# Antibody Fv design against a Leptospira DUF4952 domain-containing protein

Target sequence: MSLSKEAWIFFIFKYFKVQMKRFVLLFIFLFLANTVSAHPPCGDFLKLHNKKPKYLEFIQCKKTQNAQISTLQAAYRVKGKYASEVEKYLINMFGMQPLKFVCCIWESVPNQKGERYGHYKNDSESYYTVSMGTEDTLHSEREDWYKIDWFYVTVELLLESP

Starting Fv: VH: QVQLQQSGAELVKPGASVKLSCKASGYISTVSAFQWVKQRPGQGLEWIGEILLNIGDTNYNQKFKGKATLTVDTSSSTAYMQLSSLTSEDSAVYYCANHGIGSIYWGQGTTLTVSS VL: DVVMTQTPLSLPVSLGDQASISCRSSQSLQNFFHKYKLHWYLQKPGQSPKLLIYKVSERQSGVPDRFSGSGSGTDFTLKISRVEAEDLGVYFCSQRLNGQVTFGGGTKLEIK

Predicted structure:
């Protein structure tokens, strides 16, 4: 009788220990699933998605506020010599509107439907906008883009805002 | 020293059109824009649009498309704004400004009164 | 469109006081270079606006160093360290984003 009680207690303890290990692993898995970011970390989003054109240099990524929507803003640059090639890529790949000189910078302006940004939505439902432009410049014609030191590209990941 | 001289006050009837002018004297960059701004009595400033001095390209506030037409004479550094189909809502002081890199110069304003 | 909310609407002061005027935008004015197309103007009574501060903080030639501008993102401030009689009038901010320009509603700086 005492040996059967001791054997039964040891079996229950061993069984419980195995189930606790399984529950701990399940909780670790659920915890890891719950701590997995719903969006990629701030960084070179074009490289991450294998959509980075030649000549485009990553500068930085930081969190920004656009109206009531938080975003992760990845910033890039390209020399003016290559800017037309990058503009064409962003237009074709993401549907960005062509740049227009609006004194005294180059930037996308809205089309008749109010659309100006390039757009990209991946399979994980991350949504990006794409834009390109310059700082102040005296070079108001496309043929003079090679004289502009830097064009900039911004890729913003839209975060669900409260 | 840059000065923008705007045309004189206008008194016009509803339904008419008017053409306002703005001439820059002194040096301004050819890569600059003439901007037009509306100020009604007791109200703030409302941007109408701009025109590039060197090439005549325009950029309008959507609210003023069809109301305002901007033109420029590059050789005289003179900008023009035509306002069409005038109503009492168009009664205001209209400013021109020349916006270049690091510089913004304002004209003295033109008072437009639309009255029957 | 970007809405510029300017506060206060009226700012009564005594000569020699410090004054502070705020502009807030409905969305970030940041462009690609950390420089904002946000400008400050003074419209003195019976006069047209004159540029005081270019791109947040760049004082124009002839503007006294008692004027300073600061800010980023959506929040921008014009400060006057010691108000003088020639500083009285209406102050406006302006912004440029997406090829469009909007102005703040104005702040009247006036004697108490």

The target is a DUF4952 domain-containing protein from Leptospira, possibly just one domain of it. Numbering is sequential along each chain, without an antibody numbering scheme. Antibody residues are marked VH or VL, and unmarked residues belong to the target.

In the starting complex, VH lies against Phe101, Cys104 and the loop from Asp136 to Ser140. CDR-L1 meets the strand residues Lys62, Gly133, Tyr152 and Thr154, while CDR-L3 reaches Cys103, Glu107 and Arg116. VL Lys37 and VL Lys55 form salt bridges with Asp136.

All structures and effects here come from computational prediction, not from measurement. Each candidate is built on and compared with the parent, the best design up to that point.

Candidate 1. VH N54D/I55Y alters CDR-H2, where VH Asn54 hydrogen-bonds to Ser140 and VH Ile55 grazes Glu141. The candidate scores level with the parent, which stays. The tyrosine packs against Ser140 and Glu141 and bonds to the Ser140 backbone, but the aspartate loses its hydrogen bond and puts negative charge near Glu141. These effects may cancel.

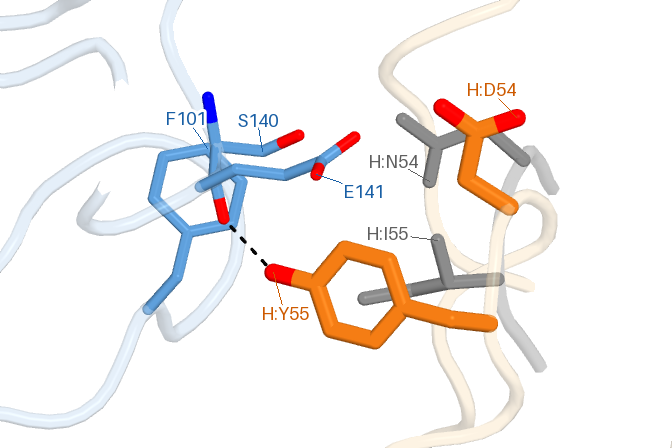
VH N54D/I55Y near Phe101, Ser140 and Glu141, with old side chains in gray, new ones in orange and target residues in blue. These views use one predicted model apiece and draw its polar contacts as dashes; the text goes by what most predictions agree on, which may be fewer bonds.

Candidate 2. VL L97F replaces a CDR-L3 leucine that has no lasting contact with the target. Predicted affinity increases, and this becomes the parent. The phenylalanine makes no lasting contact either, so the interface offers no explanation. An effect on the loop's shape is possible.

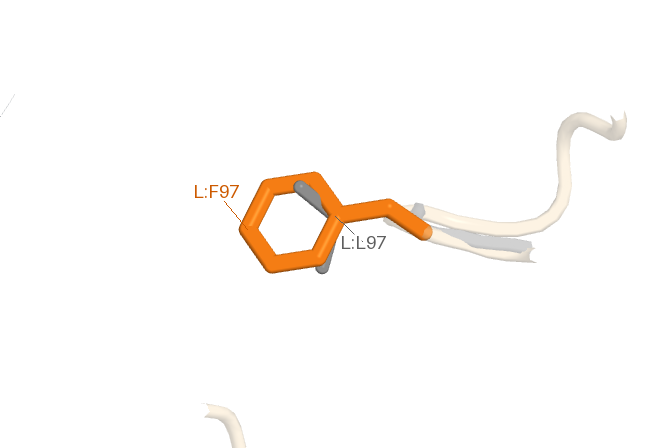
VL L97F, with no target residue near enough to draw.

Candidate 3. VL F32V/R96D removes a CDR-L1 ring resting on Gly133 and Tyr152 and a CDR-L3 arginine bonded to the Cys103 backbone. It underperforms the parent in silico. The valine packs on Tyr152 and Thr154, the aspartate only skims Val102, Cys103 and Glu107, and the VL Lys37 salt bridge to Asp136 disappears. Less bulk and a new acid near Glu107 could both contribute.

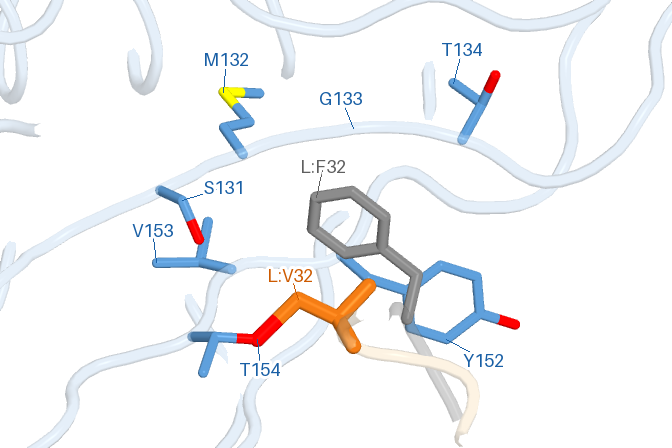
VL F32V beside Gly133, Tyr152 and Thr154.

Candidate 4. VH I55K is combined with VL H34F/G99F. In the parent, VH Ile55 brushes Glu141, VL His34 hydrogen-bonds to Lys62, and the VL Gly99 backbone bonds to Glu107. The candidate comes out ahead in the prediction, and all three changes carry forward. VH Lys55 bonds to the Ser140 backbone, VL Phe34 lies on Gly133, and VL Phe99 covers Lys100, Val102 and Glu107 through Pro110. VH Asn59 also gains a hydrogen bond to Lys100. A ring where there was no side chain probably buries more surface, though the credit cannot be divided among the changes.

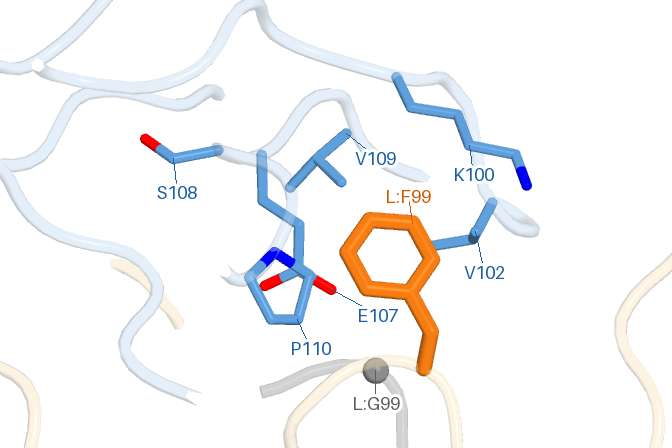
VL G99F with Lys100, Val102 and Glu107 through Pro110.

Candidate 5. VL N31G removes a CDR-L1 side chain that lightly touches Gln73 and Ser131. It scores far below the parent. The glycine holds no contact, VL Phe33 leaves Ala75, and VL Phe34 moves from Gly133 to Lys62. The asparagine's own contacts seem too faint to explain this, which suggests that it helps position its neighbours in the loop.

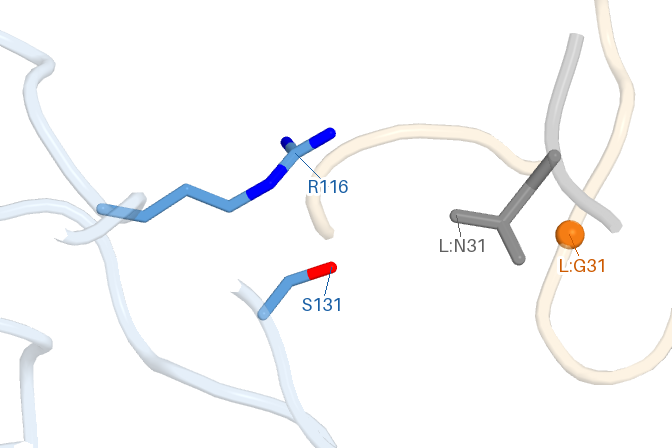
VL N31G near Arg116 and Ser131.

Candidate 6. VH V31F is joined by VL K35V/Y54M. VH Val31 in CDR-H1 sits against Phe101, Leu138 and Ser140, while VL Lys35 in CDR-L1 and the framework residue VL Tyr54 graze Glu135 and Asp136 respectively. Predicted affinity decreases sharply. The phenylalanine extends to Cys103 and Cys104, but neither new VL residue holds a contact, VL Phe34 leaves Gly133, and VH Lys55 trades its Ser140 bond for a salt bridge to Glu141. The ring may be too bulky, or the loss of a positive charge beside the acidic loop may be costly.

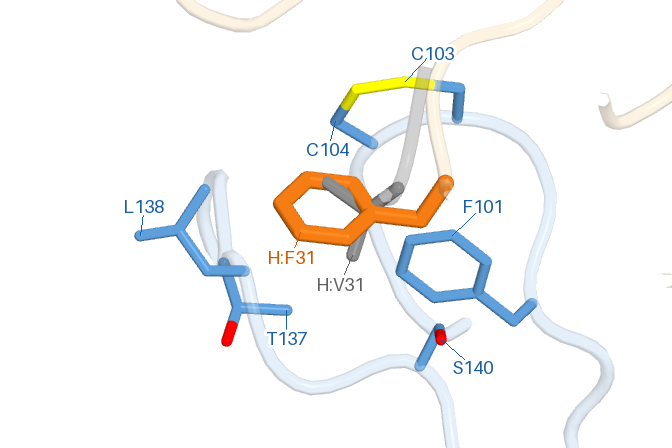
VH V31F among Phe101, Cys103, Cys104, Leu138 and Ser140.

Candidate 7. VH K55L/H99K comes with VL N98G. VH Lys55 bonds to the Ser140 backbone, VH His99 in CDR-H3 is at the edge of Cys103 and Cys104, and VL Asn98 rests on Pro110. This set comes out behind in the prediction. VH Lys99 stays as peripheral as the histidine, while the leucine and glycine make only glancing contacts. The lost hydrogen bond and Pro110 packing are plausible causes.

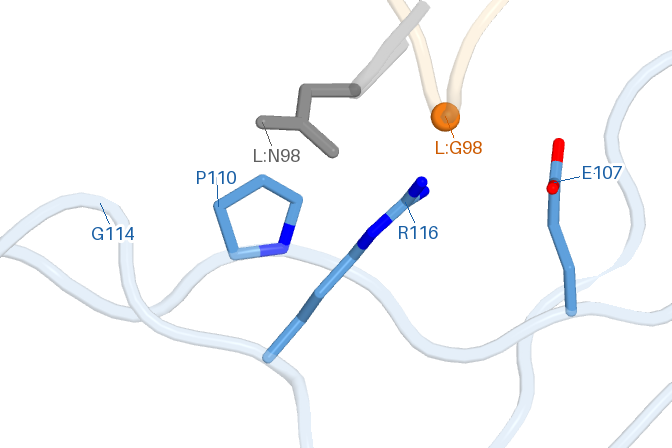
VL N98G near Glu107, Pro110, Gly114 and Arg116.

Candidate 8. VH H99K is paired with VL F33P. VH His99 skims Cys103 and Cys104, and VL Phe33 contacts Ile59, Ala75 and Tyr152. The pair is predicted to boost binding and becomes the parent. The lysine's contacts remain faint. The proline keeps Ala75 and Tyr152, the adjacent VL Phe32 gains backbone hydrogen bonds to Gln73 and Thr154, and VL Arg96 settles against Val102. Proline may hold CDR-L1 in a shape that fits these strands, although neither change is tested alone.

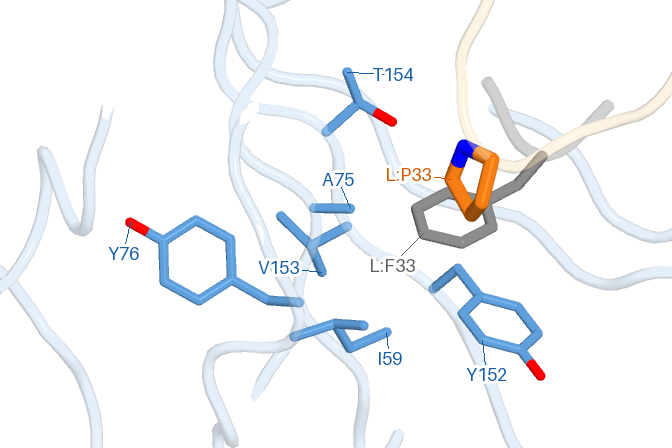
VL F33P with Ile59, Ala75, Tyr152 and Thr154.

Candidate 9. VH E50Y/G102I accompanies VL N31G. VH Glu50 in CDR-H2 grazes Val102, VH Gly102 in CDR-H3 grazes Asp136, and VL Asn31 now hydrogen-bonds to Thr154. The candidate underperforms badly in silico. The tyrosine packs on Val102 and Cys103 and bonds to the Cys103 backbone, but the isoleucine and glycine hold no contact, and VH loses its hydrogen bonds to Lys100. VL N31G is a likely contributor, given its effect alone in candidate 5.

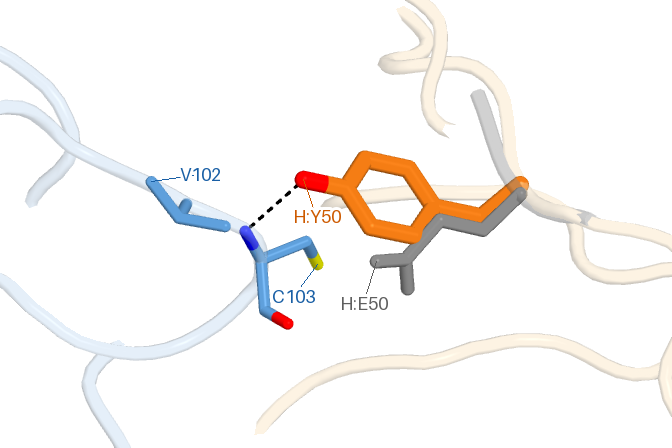
VH E50Y near Val102 and Cys103, with the old binder overlaid on the new pose.

Candidate 10. VH V31N puts a polar side chain in place of the valine that contacts Phe101, Leu138 and Ser140. Predicted affinity is essentially unchanged, and the parent stays. The asparagine still packs on Phe101 and Ser140, and it bonds to Ser140 and the Leu138 backbone. CDR-H2 meanwhile loses contacts with Lys100, Phe101 and Ser140, which may offset the gain.

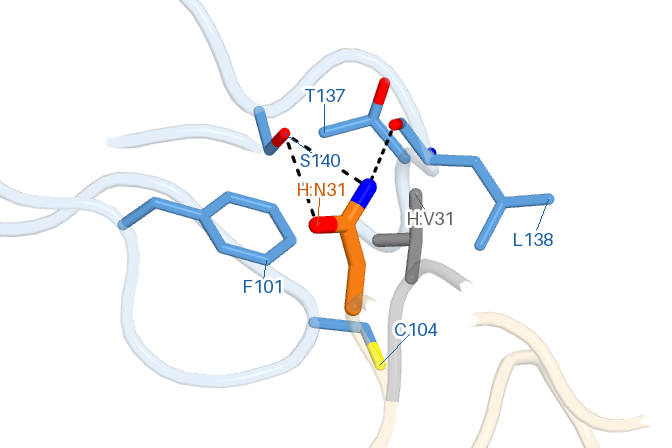
VH V31N with Phe101, Leu138 and Ser140.

Candidate 11. VH K99Q and VL N31Y replace a lysine at the fringe of Cys103 and Cys104 and the asparagine bonded to Thr154. The result scores far below the parent. The glutamine remains marginal, the tyrosine lands on Ile105, and VL Phe32 leaves Gln60 and Lys62. As with glycine at VL position 31, CDR-L1 rearranges, suggesting that the loop depends on a compact polar residue there.

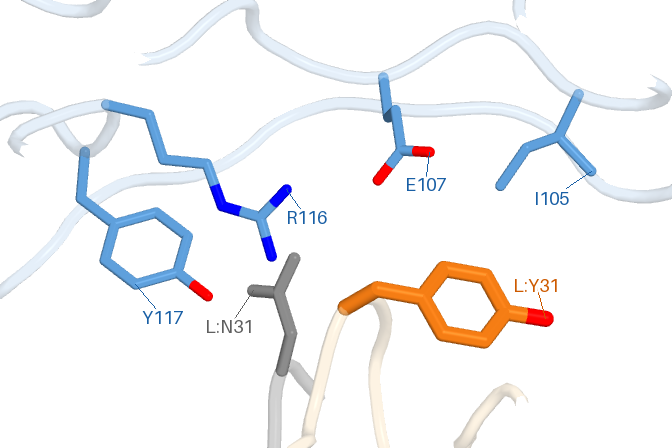
VL N31Y near Ile105, Glu107, Arg116 and Tyr117, with the old binder overlaid on the new pose.

Candidate 12. VH I101P is combined with VL F32V/N98Q. VH Ile101 in CDR-H3 packs on Cys104 and Asp136 through Leu138. VL Phe32 lies against Gln60, Lys62 and Ala75, with backbone bonds to Gln73 and Thr154. VL Asn98 contacts Pro110 and Arg116 and bonds to the Gly114 backbone. The changes are predicted to diminish binding. The proline keeps only Cys104 and Leu138, the glutamine keeps only Arg116, and the valine shifts to Thr134, Glu135 and Tyr152. Each position gives up interactions, so the cost may be shared.

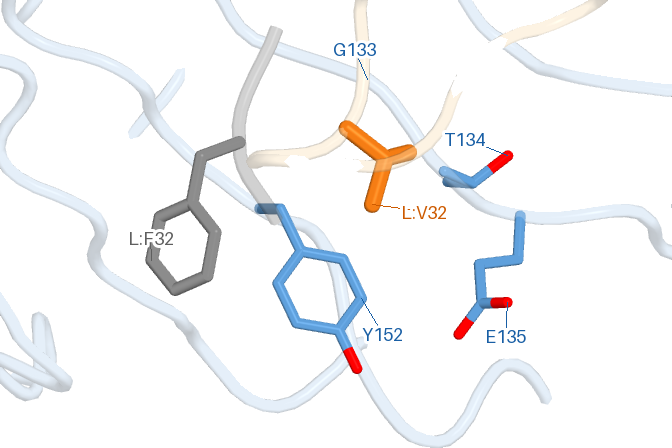
VL F32V near Gly133 through Glu135 and Tyr152, with the old binder overlaid on the new pose.

Candidate 13. VH K55I with VL F34H/F99G restores three starting residues. VH Lys55 bonds to the Ser140 backbone, VL Phe34 covers Gly133 through Glu135 and Tyr152, and VL Phe99 covers Val102 and Glu107 through Pro110. The candidate comes out far behind in the prediction. The isoleucine just brushes Glu141, the histidine holds no contact, and the glycine offers only a backbone bond to Glu107. This supports the value of the candidate 4 changes as a set, probably through their packing and hydrogen bonding.

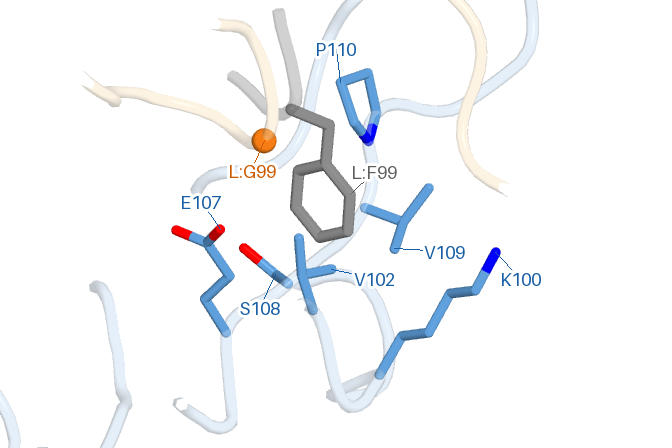
VL F99G with Lys100, Val102 and Glu107 through Pro110.

Candidate 14. VH I101V comes with VL P33F/R96D. VH Ile101 touches Cys104 and Asp136 through Leu138, VL Pro33 touches Ala75 and Tyr152, and VL Arg96 rests on Val102. Predicted affinity decreases steeply. The valine loses Thr137, the phenylalanine keeps only Tyr152, and the aspartate holds no contact. VL Phe32 also leaves Gln60 and Lys62, consistent with the proline supporting the loop's fit, though the other changes may matter too.

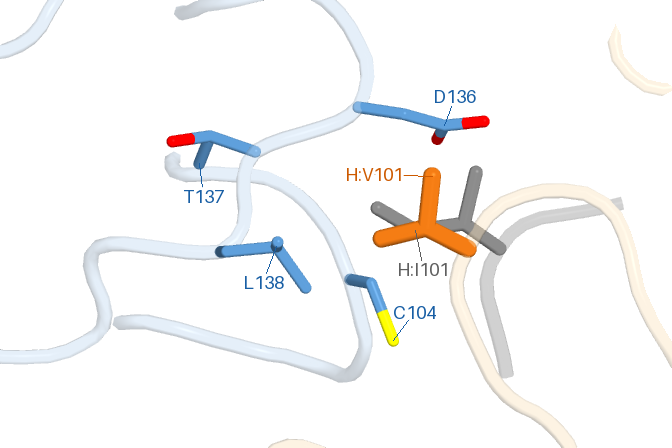
VH I101V beside Cys104, Asp136, Thr137 and Leu138.

Candidate 15. VH A33V enlarges a CDR-H1 alanine that just reaches Cys103. It scores below the parent. The valine packs on Cys103 and VH Leu52 gains Val102, but VL Arg96 loses its contact with Val102. There may be too little room here for a branched side chain.

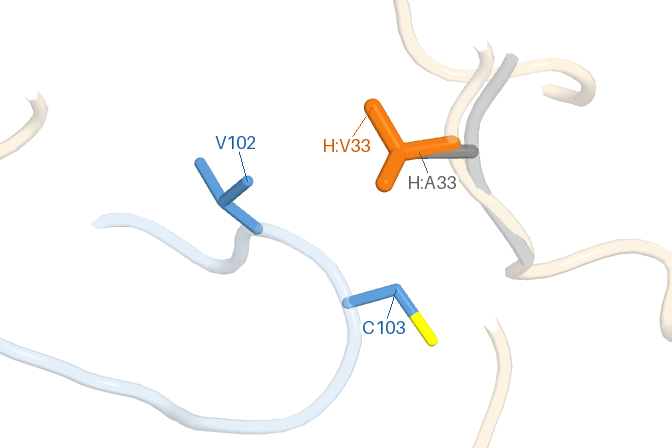
VH A33V next to Val102 and Cys103.

Candidate 16. VL F34Y/R96A adds a hydroxyl to the ring covering Gly133 through Glu135 and Tyr152, and trims the arginine lying on Val102. The pair is predicted to diminish binding greatly. The tyrosine abandons that surface to bond with Gln60 and Lys62, VL Phe32 loses those same residues, and the alanine holds no contact. New salt bridges, from VL Lys35 to Glu135 and VL Lys37 to Glu107, apparently do not repay the lost packing.

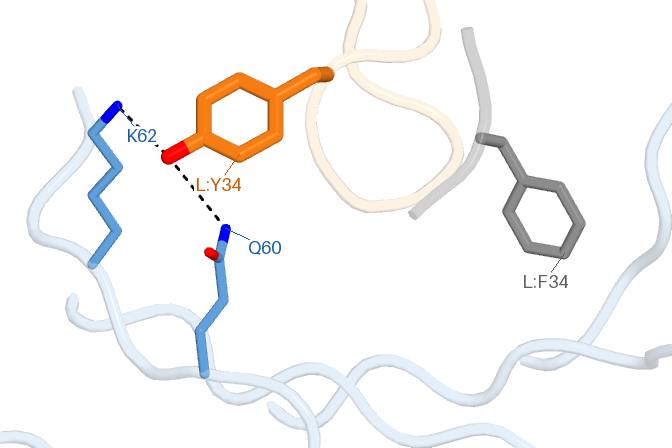
VL F34Y near Gln60 and Lys62, with the old binder overlaid on the new pose.

Candidate 17. VL S28E/F34E/F97R introduces three charges. VL Ser28 in CDR-L1 grazes Asn66, VL Phe34 covers Gly133 through Glu135 and Tyr152, and VL Phe97 grazes Tyr117. The candidate underperforms the parent in silico. VL Glu28 bonds to the Gln65 backbone, and VL Arg97 only brushes Asn66. VL Glu34 packs on Glu135 and bonds to the Asp136 backbone, but its charge is close to both acids. That repulsion and the missing ring are likely costs.

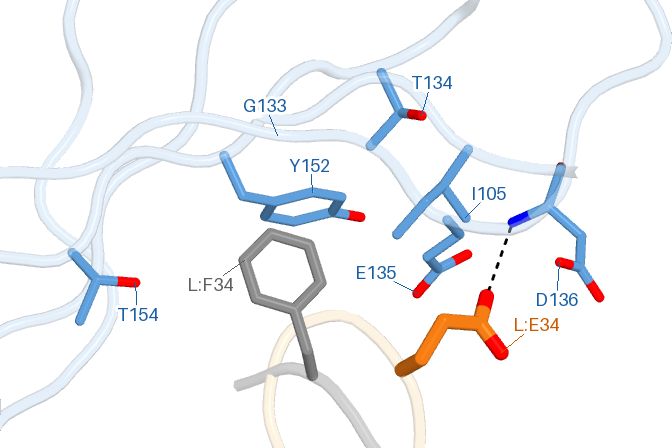
VL F34E with Gly133 through Asp136 and Tyr152.

The best design overall is candidate 8, which carries VH I55K/H99K and VL F33P/H34F/L97F/G99F. It scores far above the starting Fv, and its interface is predicted with confidence.

Final Fv: VH: QVQLQQSGAELVKPGASVKLSCKASGYISTVSAFQWVKQRPGQGLEWIGEILLNKGDTNYNQKFKGKATLTVDTSSSTAYMQLSSLTSEDSAVYYCANKGIGSIYWGQGTTLTVSS VL: DVVMTQTPLSLPVSLGDQASISCRSSQSLQNFPFKYKLHWYLQKPGQSPKLLIYKVSERQSGVPDRFSGSGSGTDFTLKISRVEAEDLGVYFCSQRFNFQVTFGGGTKLEIK

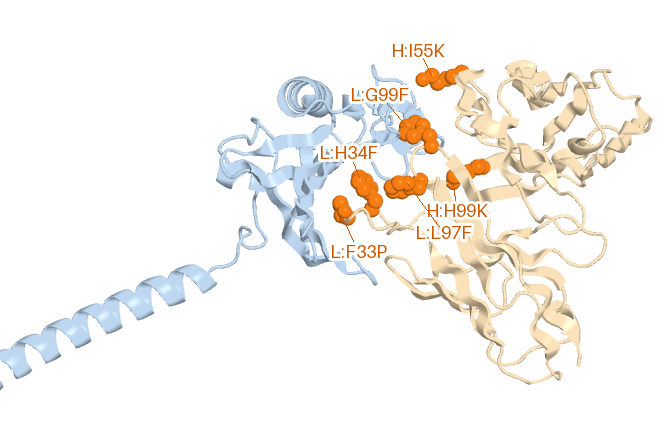
The final complex, with the target in pale blue, the Fv in pale orange and side chains that differ from the start as orange spheres.

Against this target, the predictions favor a precisely seated CDR-L1 and aromatic packing from VL. The preferred loop has VL Asn31 bonded to Thr154, VL Phe32 against Gln60, Lys62 and Ala75, VL Pro33 on Ala75 and Tyr152, and VL Phe34 over Gly133 through Glu135. In CDR-L3, they favor VL Phe99 across Val102 and Glu107 through Pro110, with VL Arg96 on Val102 and VL Asn98 by Pro110, Gly114 and Arg116. VL Phe97 helps despite having little contact.

On VH, the favored arrangement has a small residue at position 33, valine or asparagine at 31, lysine at 55 reaching the Ser140 backbone, and isoleucine at 101 between Cys104 and Leu138. VH Thr58 and VH Asn59 bond to Lys100, and VL Lys55 pairs with Glu135 and Asp136.

The predictions most directly disfavor glycine at VL position 31 and valine at VH position 33. Because the other losses involve combined changes, there is weaker support for avoiding tyrosine at VL position 31, replacements for the VL rings or VL Arg96, and acids near Glu107, Glu135 or Asp136. New local contacts often fail to improve predicted binding when contacts elsewhere are lost.